Side chain choices for a nanobody against a bacterial transcriptional regulator

How does a binder grip a surface with so few large side chains? The site on this bacterial transcriptional regulator offered alanine-rich helices and adjoining loops, with a methionine, a leucine and a few glutamates among them. All structures and outcomes below came from a structural model, so they are plausible predictions that have not been tested by experiment.

Target sequence: MELDDLRGHAESAAALLKSLANADRLLLLCQLMAGEKSVSELEALTGVRQPTLSQQLGVLRGEGLVATRRDGKWIYYSIASAEALAMLSALYALYCAPGKDEGGR

Starting nanobody: QLQLVESGGGLVQAGGSLRLSCTASGSTYAMGWFRQGPGKEREFVAVIFVKSGITYYVDSVKGRFTISRDNAKNTLYLQMNSLKSEDTAVYYCAAAESRGEGFAYWGKGTRVTVSS

The predicted pose of the binder on its target:
Amino acid sequence: MELDDLRGHAESAAALLKSLANADRLLLLCQLMAGEKSVSELEALTGVRQPTLSQQLGVLRGEGLVATRRDGKWIYYSIASAEALAMLSALYALYCAPGKDEGGR
Amino acid sequence: QLQLVESGGGLVQAGGSLRLSCTASGSTYAMGWFRQGPGKEREFVAVIFVKSGITYYVDSVKGRFTISRDNAKNTLYLQMNSLKSEDTAVYYCAAAESRGEGFAYWGKGTRVTVSS
């Protein structure tokens, strides 16, 4: 692998990691792995309140990690990034894997 | 441009198996399966990165479903074993064409019904 190619890959990976380095954004993305959701559903499921919720969704959308779909006046968010899916799956396995979280949620 | 066509859906009894296929009309960077059950939102099921072969799964299907790909046929598969009624859904194939791009391409879906 040429050094210029490796540097480009490192820059892309760092940008993704920076996008994920926020607890609110991680919570939002984890909920979106379970299915697309409206803004009000995301607020209810994560406890991330306005205006922070809209700000964080804006960051995620601007970085291509989520996509939107309009259904009438409702806007639904969905996870759109293969790299984000991979990272979230790995983080789930490390922090939340079955057998480490006993009891009901 | 990129077109994805799913097939292999059907009716199956709980505990049974089914294999879904998805043929892509062009090259892909990552491919995945999503599903939407009755009255539910579309959810992630599994993803494969085409060059590395690395795969990830939603926890609820881990150990039961296997995503794989035949590179020569440009075809994605989902082998579904030990099926449960909660696996009933329309299954969608999705693809990202390049690194850093989202899942911009989606198939029309194939229906899987798991009867008890």

Numbering runs sequentially along each chain, without an antibody scheme. Each step edited the working design, meaning the best nanobody so far, and only improvements were carried forward.

Step 1. Tyrosine 29, which hydrogen bonded to and lay against target Glu83, was changed to lysine. When this was modeled, the complex was destabilized. No reliable pose emerged, so the contacts could not explain why a positive charge near a glutamate did not help.

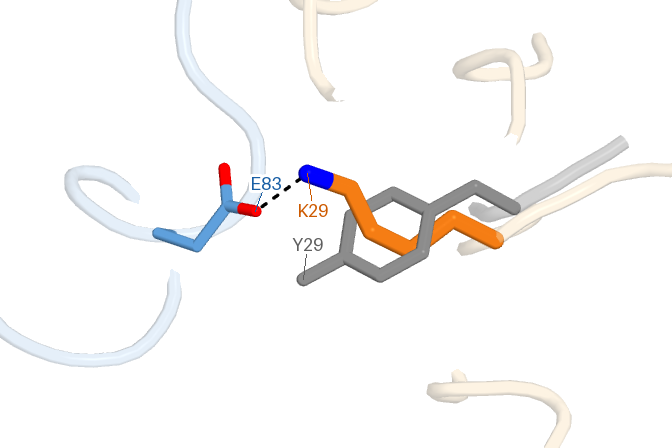
Tyrosine 29 to lysine beside target Glu83, with the old side chain gray, the new one orange and the target blue. Dashes in these pictures mark polar contacts in a single prediction; a bond that most other predictions lack is treated as absent in the text.

Step 2. Phenylalanine 49, resting on target Ala82, Glu83 and Ala86, became arginine, and glycine 100, whose backbone bonded to target Glu83, became tyrosine. The pair rendered the binder less potent in the prediction. Its placement was uncertain, but charge on a largely nonpolar patch or crowding at the glycine could have been responsible.

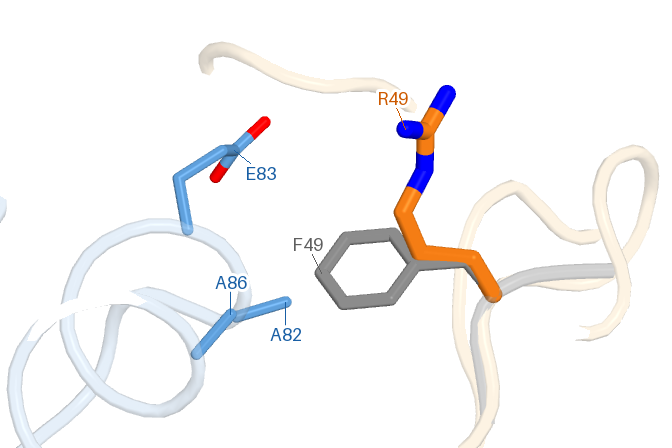
Phenylalanine 49 to arginine, overlaid on the earlier pose, with target Ala82, Glu83 and Ala86.

Step 3. Tyrosine 29, the partner of target Glu83, went to phenylalanine, and alanine 30, which grazed target Ala82, to methionine. Together they seemed unfavorable to predicted binding. The model settled on no clear arrangement, leaving both the lost hydroxyl and the added bulk as suspects.

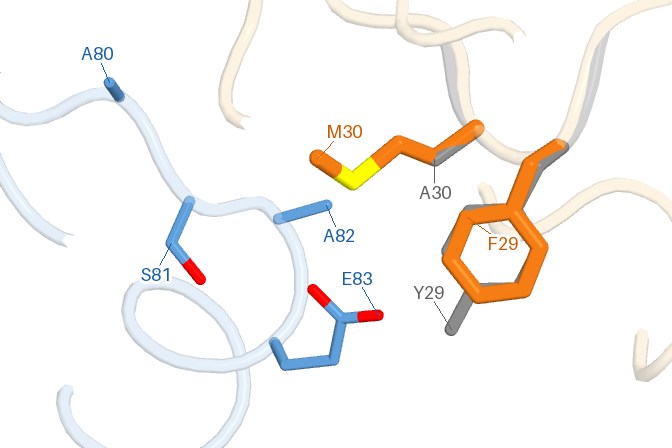
Tyrosine 29 to phenylalanine and alanine 30 to methionine, overlaid on the earlier pose, with target Ala80 through Glu83.

Step 4. Glycine 102, in faint contact with target Ala80, was changed to glutamine. The variant showed a predicted affinity gain and became the working design. Gln102 hydrogen bonded to the backbone of target Gly64 and Val66 and leaned on target Gly64 and Ala80. Its amide probably helped by reaching main-chain groups, which offer polar partners even where side chains do not.

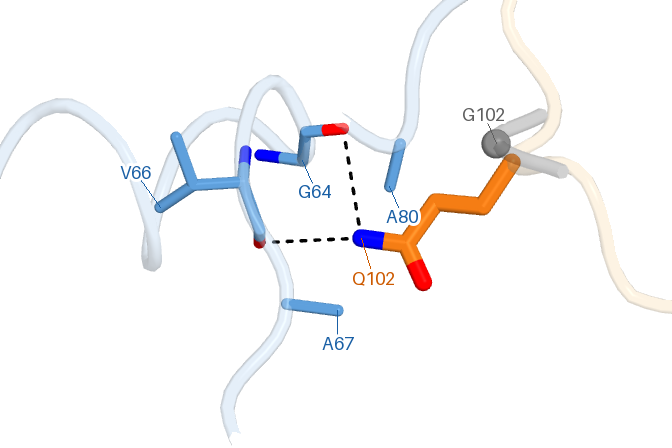
Glycine 102 to glutamine, with target Gly64, Val66, Ala67 and Ala80.

Step 5. Phenylalanine 49, then on target Ala82 and Ala86, became methionine. Phenylalanine 103, which covered target Ala82 and Leu85 and shared a backbone hydrogen bond with target Ala80, became histidine. Predicted affinity decreased sharply against the working design. There was no dependable pose, though a flexible chain and a polar ring may have covered these nonpolar residues less well.

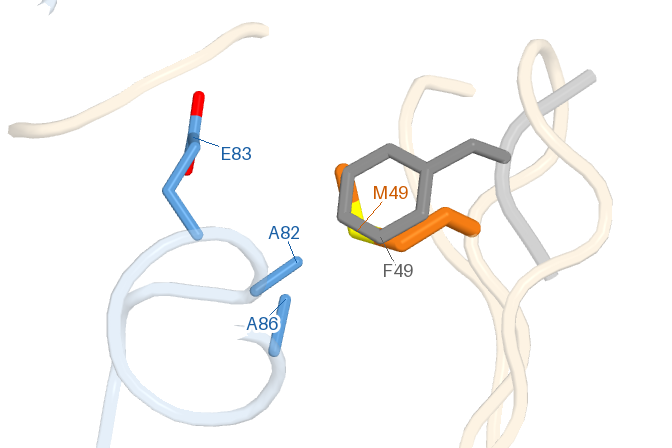
Phenylalanine 49 to methionine, with target Ala82, Glu83 and Ala86.

Step 6. Glutamate 101, which only brushed target Ala80, went to alanine. This seemed to leave computed affinity intact, and the edit was not kept. Alanine made the same marginal contact, suggesting that the glutamate side chain had contributed little.

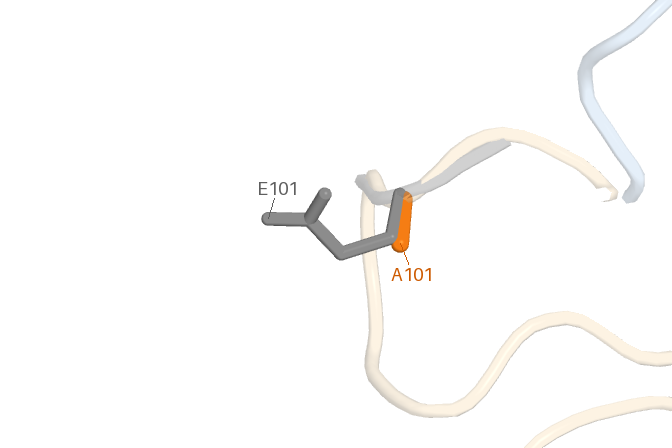
Glutamate 101 to alanine, with no target residue near enough to draw.

Step 7. Tyrosine 56, lying on target Ala86 and Ser89, became aspartate, and glutamine 102, bonded to target Gly64 and Val66, became isoleucine. The modeled complex was strongly destabilized. The binder could not be placed reliably, perhaps because aspartate lacks a broad ring, because isoleucine's side chain cannot hydrogen bond, or both.

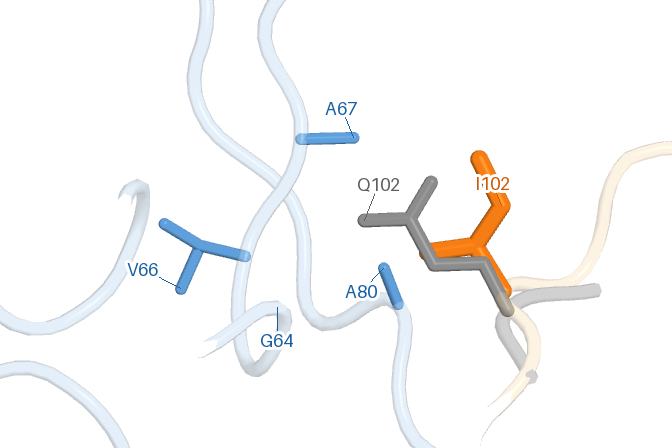
Glutamine 102 to isoleucine, with target Gly64, Val66, Ala67 and Ala80.

Step 8. Glutamate 101, at the edge of target Ala80, went to phenylalanine, and phenylalanine 103, over target Ala82 and Leu85, to tyrosine. These edits were predicted to render the binder far less potent. No trustworthy geometry resulted. Either the extra ring or a hydroxyl facing nonpolar surface may have fitted poorly.

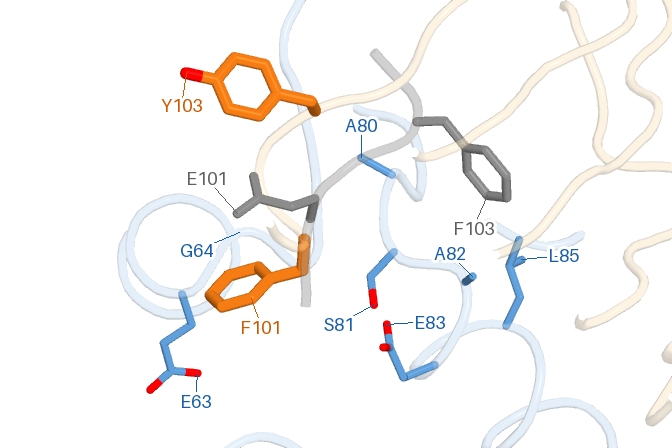
Glutamate 101 to phenylalanine and phenylalanine 103 to tyrosine, overlaid on the earlier pose, with target residues including Gly64, Ala80, Ala82 and Leu85.

Step 9. Tyrosine 29, against target Glu83, became asparagine, and glutamate 101, grazing target Ala80, became serine. The pair appeared favorable to modeled binding and was carried forward. Asn29 kept the hydrogen bond without the ring's packing, while Ser101 lightly touched target Ala80 and Glu83. These contacts did not explain the gain.

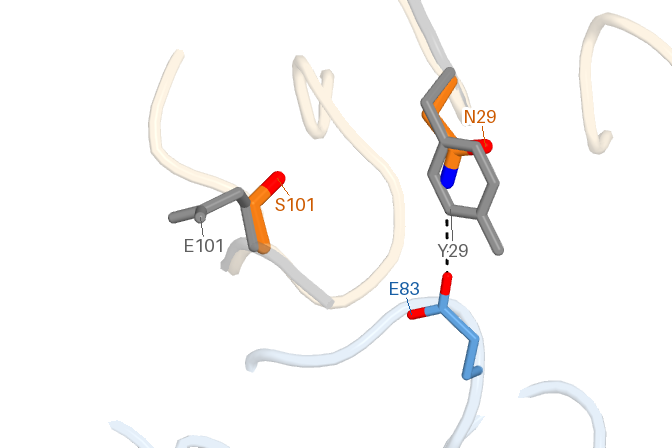
Tyrosine 29 to asparagine and glutamate 101 to serine, with target Glu83.

Step 10. Asparagine 29, bonded to target Glu83, went to serine, and phenylalanine 103, now spanning target Ala80, Ser81, Ala82 and Leu85, to leucine. Predicted affinity was near parity, so the working design stayed. Ser29 had no lasting contact, while Leu103 retained the backbone bond and sat on target Ala80 and Ala82. Binder Glu43 met target Ala34 and binder Phe44 gained a backbone bond with target Met33, possibly offsetting the losses.

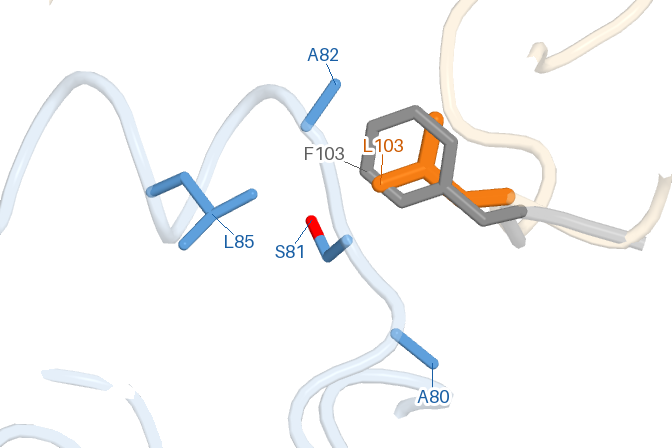
Phenylalanine 103 to leucine, with target Ala80, Ser81, Ala82 and Leu85.

Step 11. Glycine 100, bonded through its backbone to target Glu83, became arginine, and glutamine 102, bonded to target Gly64 and Val66, became tyrosine. Expected affinity fell steeply relative to the working design. The pose was unresolved. Arginine may have distorted the binder's loop, or the rigid ring may have missed the bonds that glutamine made.

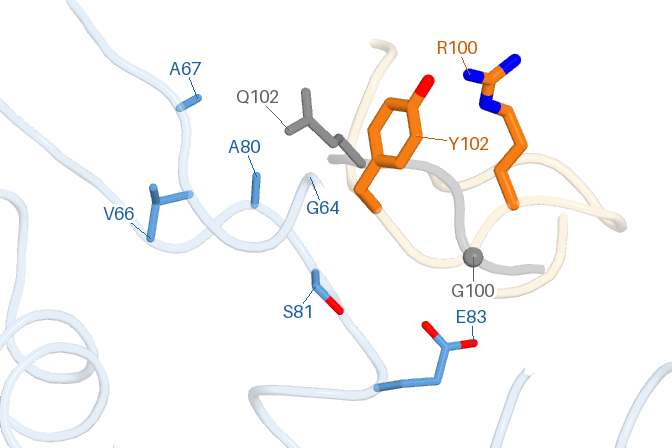
Glycine 100 to arginine and glutamine 102 to tyrosine, with target residues including Gly64, Val66, Ala80 and Glu83.

Step 12. Tyrosine 56, on target Ala86 and Ser89, went to tryptophan, and arginine 99, which hydrogen bonded to and lay along target His9, to histidine. This seemed to diminish predicted affinity greatly. Without a credible pose, an oversized ring at 56 and insufficient reach at 99 both remained possible causes.

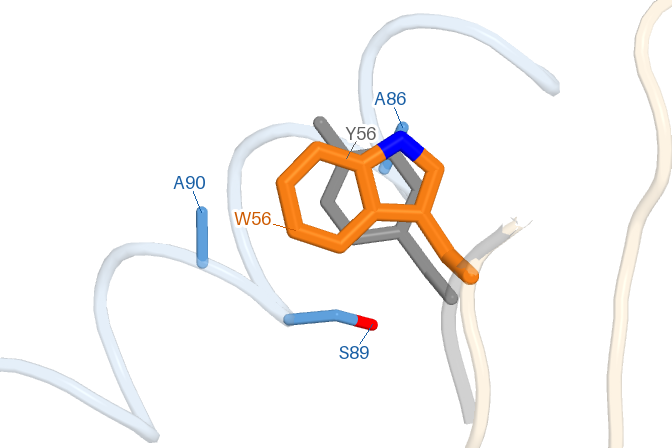
Tyrosine 56 to tryptophan, with target Ala86, Ser89 and Ala90.

Step 13. Phenylalanine 49, on target Ala82, Glu83 and Ala86, became histidine, and phenylalanine 103, on target Ala80 through Ala82 and Leu85, became glutamine. When both were modeled, the complex was severely destabilized. No convincing binding mode remained, plausibly because polar groups pay to shed water and recover little against alanines.

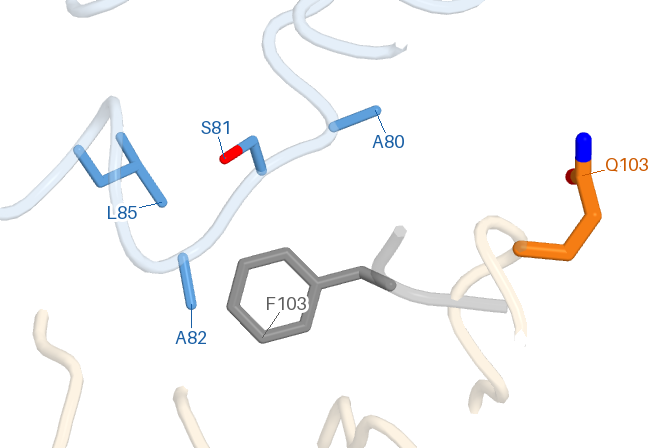
Phenylalanine 103 to glutamine, overlaid on the earlier pose, with target Ala80, Ser81, Ala82 and Leu85.

Step 14. Asparagine 29, bonded to target Glu83, went to aspartate, and tyrosine 56, on target Ala86 and Ser89, to histidine. The edits left the binder less potent in the model. His56 touched the same residues, but Asp29 lost the hydrogen bond and put a negative charge near target Glu83. Repulsion was a likely contributor, although neither edit was tested alone.

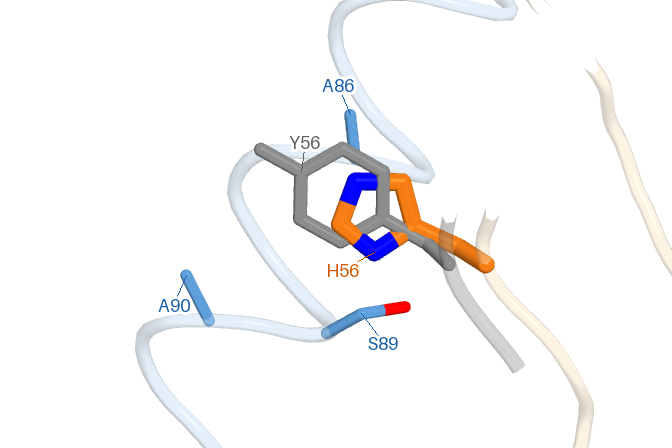
Tyrosine 56 to histidine, with target Ala86, Ser89 and Ala90.

Step 15. Phenylalanine 49, covering target Ala82, Glu83 and Ala86, became tryptophan, and glycine 100, the backbone partner of target Glu83, became arginine. The combination seemed highly unfavorable to computed binding. The model gave no firm placement, and either position may have lacked room for a larger residue.

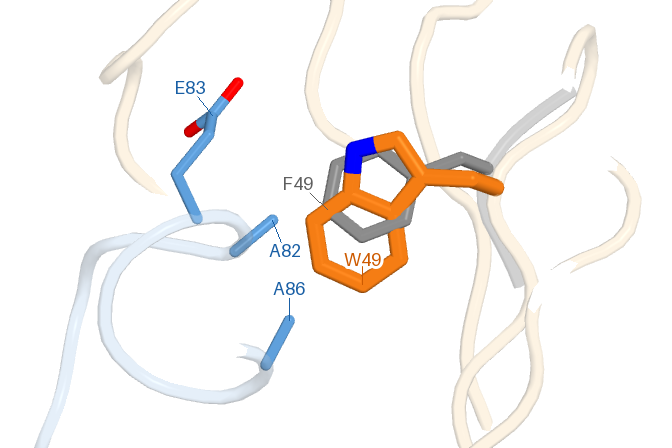
Phenylalanine 49 to tryptophan, with target Ala82, Glu83 and Ala86.

Step 16. Threonine 55, which had no consistent target contact, went to alanine, and phenylalanine 103, on target Ala80 through Ala82 and Leu85, to leucine. The variant gained predicted affinity, and both edits were kept. Ala55 likewise made no regular contact, while Leu103 held the backbone bond to target Ala80 and rested on it and target Ala82. Leucine apparently sufficed there, but the contacts did not account for the improvement.

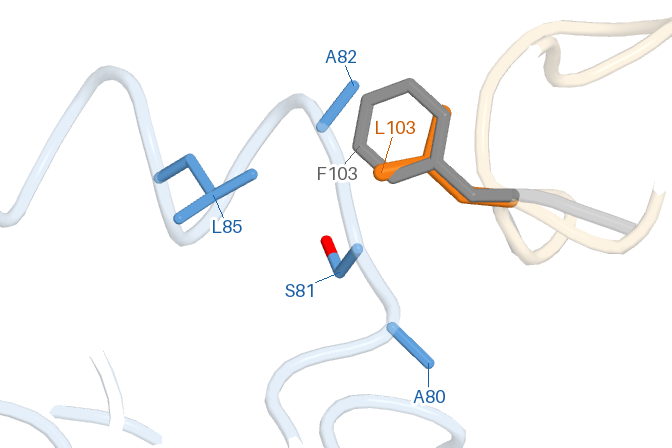
Phenylalanine 103 to leucine beside target Ala80, Ser81, Ala82 and Leu85.

Step 17. Asparagine 29, by then only skimming target Glu83, became tyrosine, and serine 101, brushing target Ala80 and Glu83, became alanine. Predicted affinity increased over the working design, and both were adopted. Tyr29 again bonded to and lay against target Glu83, while Ala101 grazed target Ala80. Binder Phe34 reached target Leu85, and binder Gln102 stopped leaning on target Gly64 but kept its hydrogen bonds. The renewed tyrosine contact may have helped, though it was not isolated.

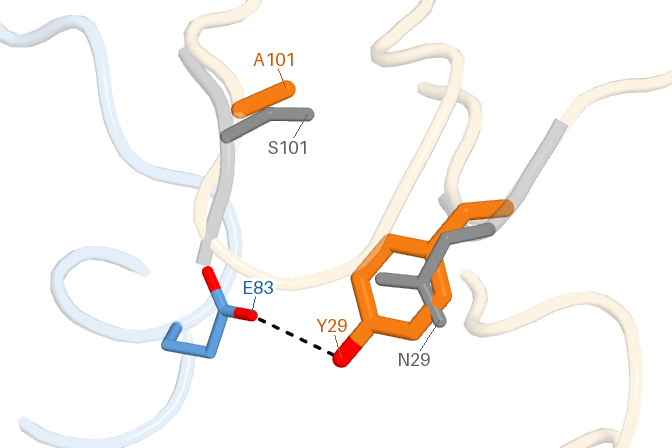
Asparagine 29 to tyrosine and serine 101 to alanine, with target Glu83.

Step 17 gave the best design, predicted to bind far better than the start and differing from it by Ala55, Ala101, Gln102 and Leu103.

Final nanobody: QLQLVESGGGLVQAGGSLRLSCTASGSTYAMGWFRQGPGKEREFVAVIFVKSGIAYYVDSVKGRFTISRDNAKNTLYLQMNSLKSEDTAVYYCAAAESRGAQLAYWGKGTRVTVSS

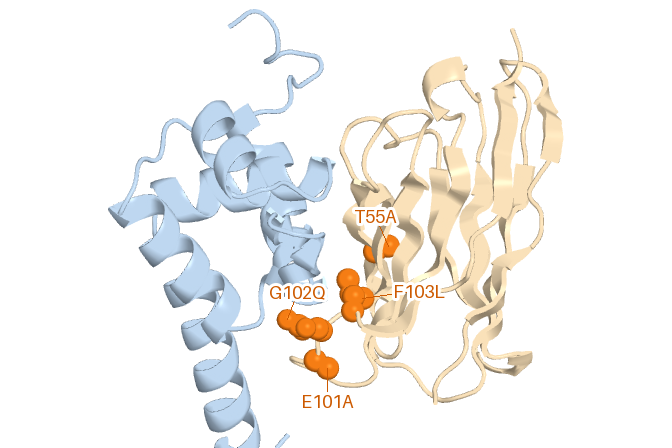
The final complex, with the target pale blue, the binder pale orange and side chains that differ from the start as orange spheres.

Overall, the predictions favored nonpolar cover for the target's alanines: phenylalanine at binder position 49, leucine or phenylalanine at 103, and tyrosine at 56. Binder Phe34 and Phe44, never edited, covered target Leu85. Around this patch they favored hydrogen bonds, most clearly from binder Gln102 to the backbone of target Gly64 and Val66, the only gain traced to a single edit. The best design also kept Gly100 and Tyr29 on target Glu83 and Arg99 on target His9. Asparagine also served at 29, and alanine or serine suited 101.

The predictions disfavored lysine at 29. Designs also fared worse with aspartate at 29, polar side chains at 103, bulky residues at 100, or any tested replacement of Phe49, Tyr56, Arg99 or Gln102, although those warnings came from paired edits and are less certain for any one position.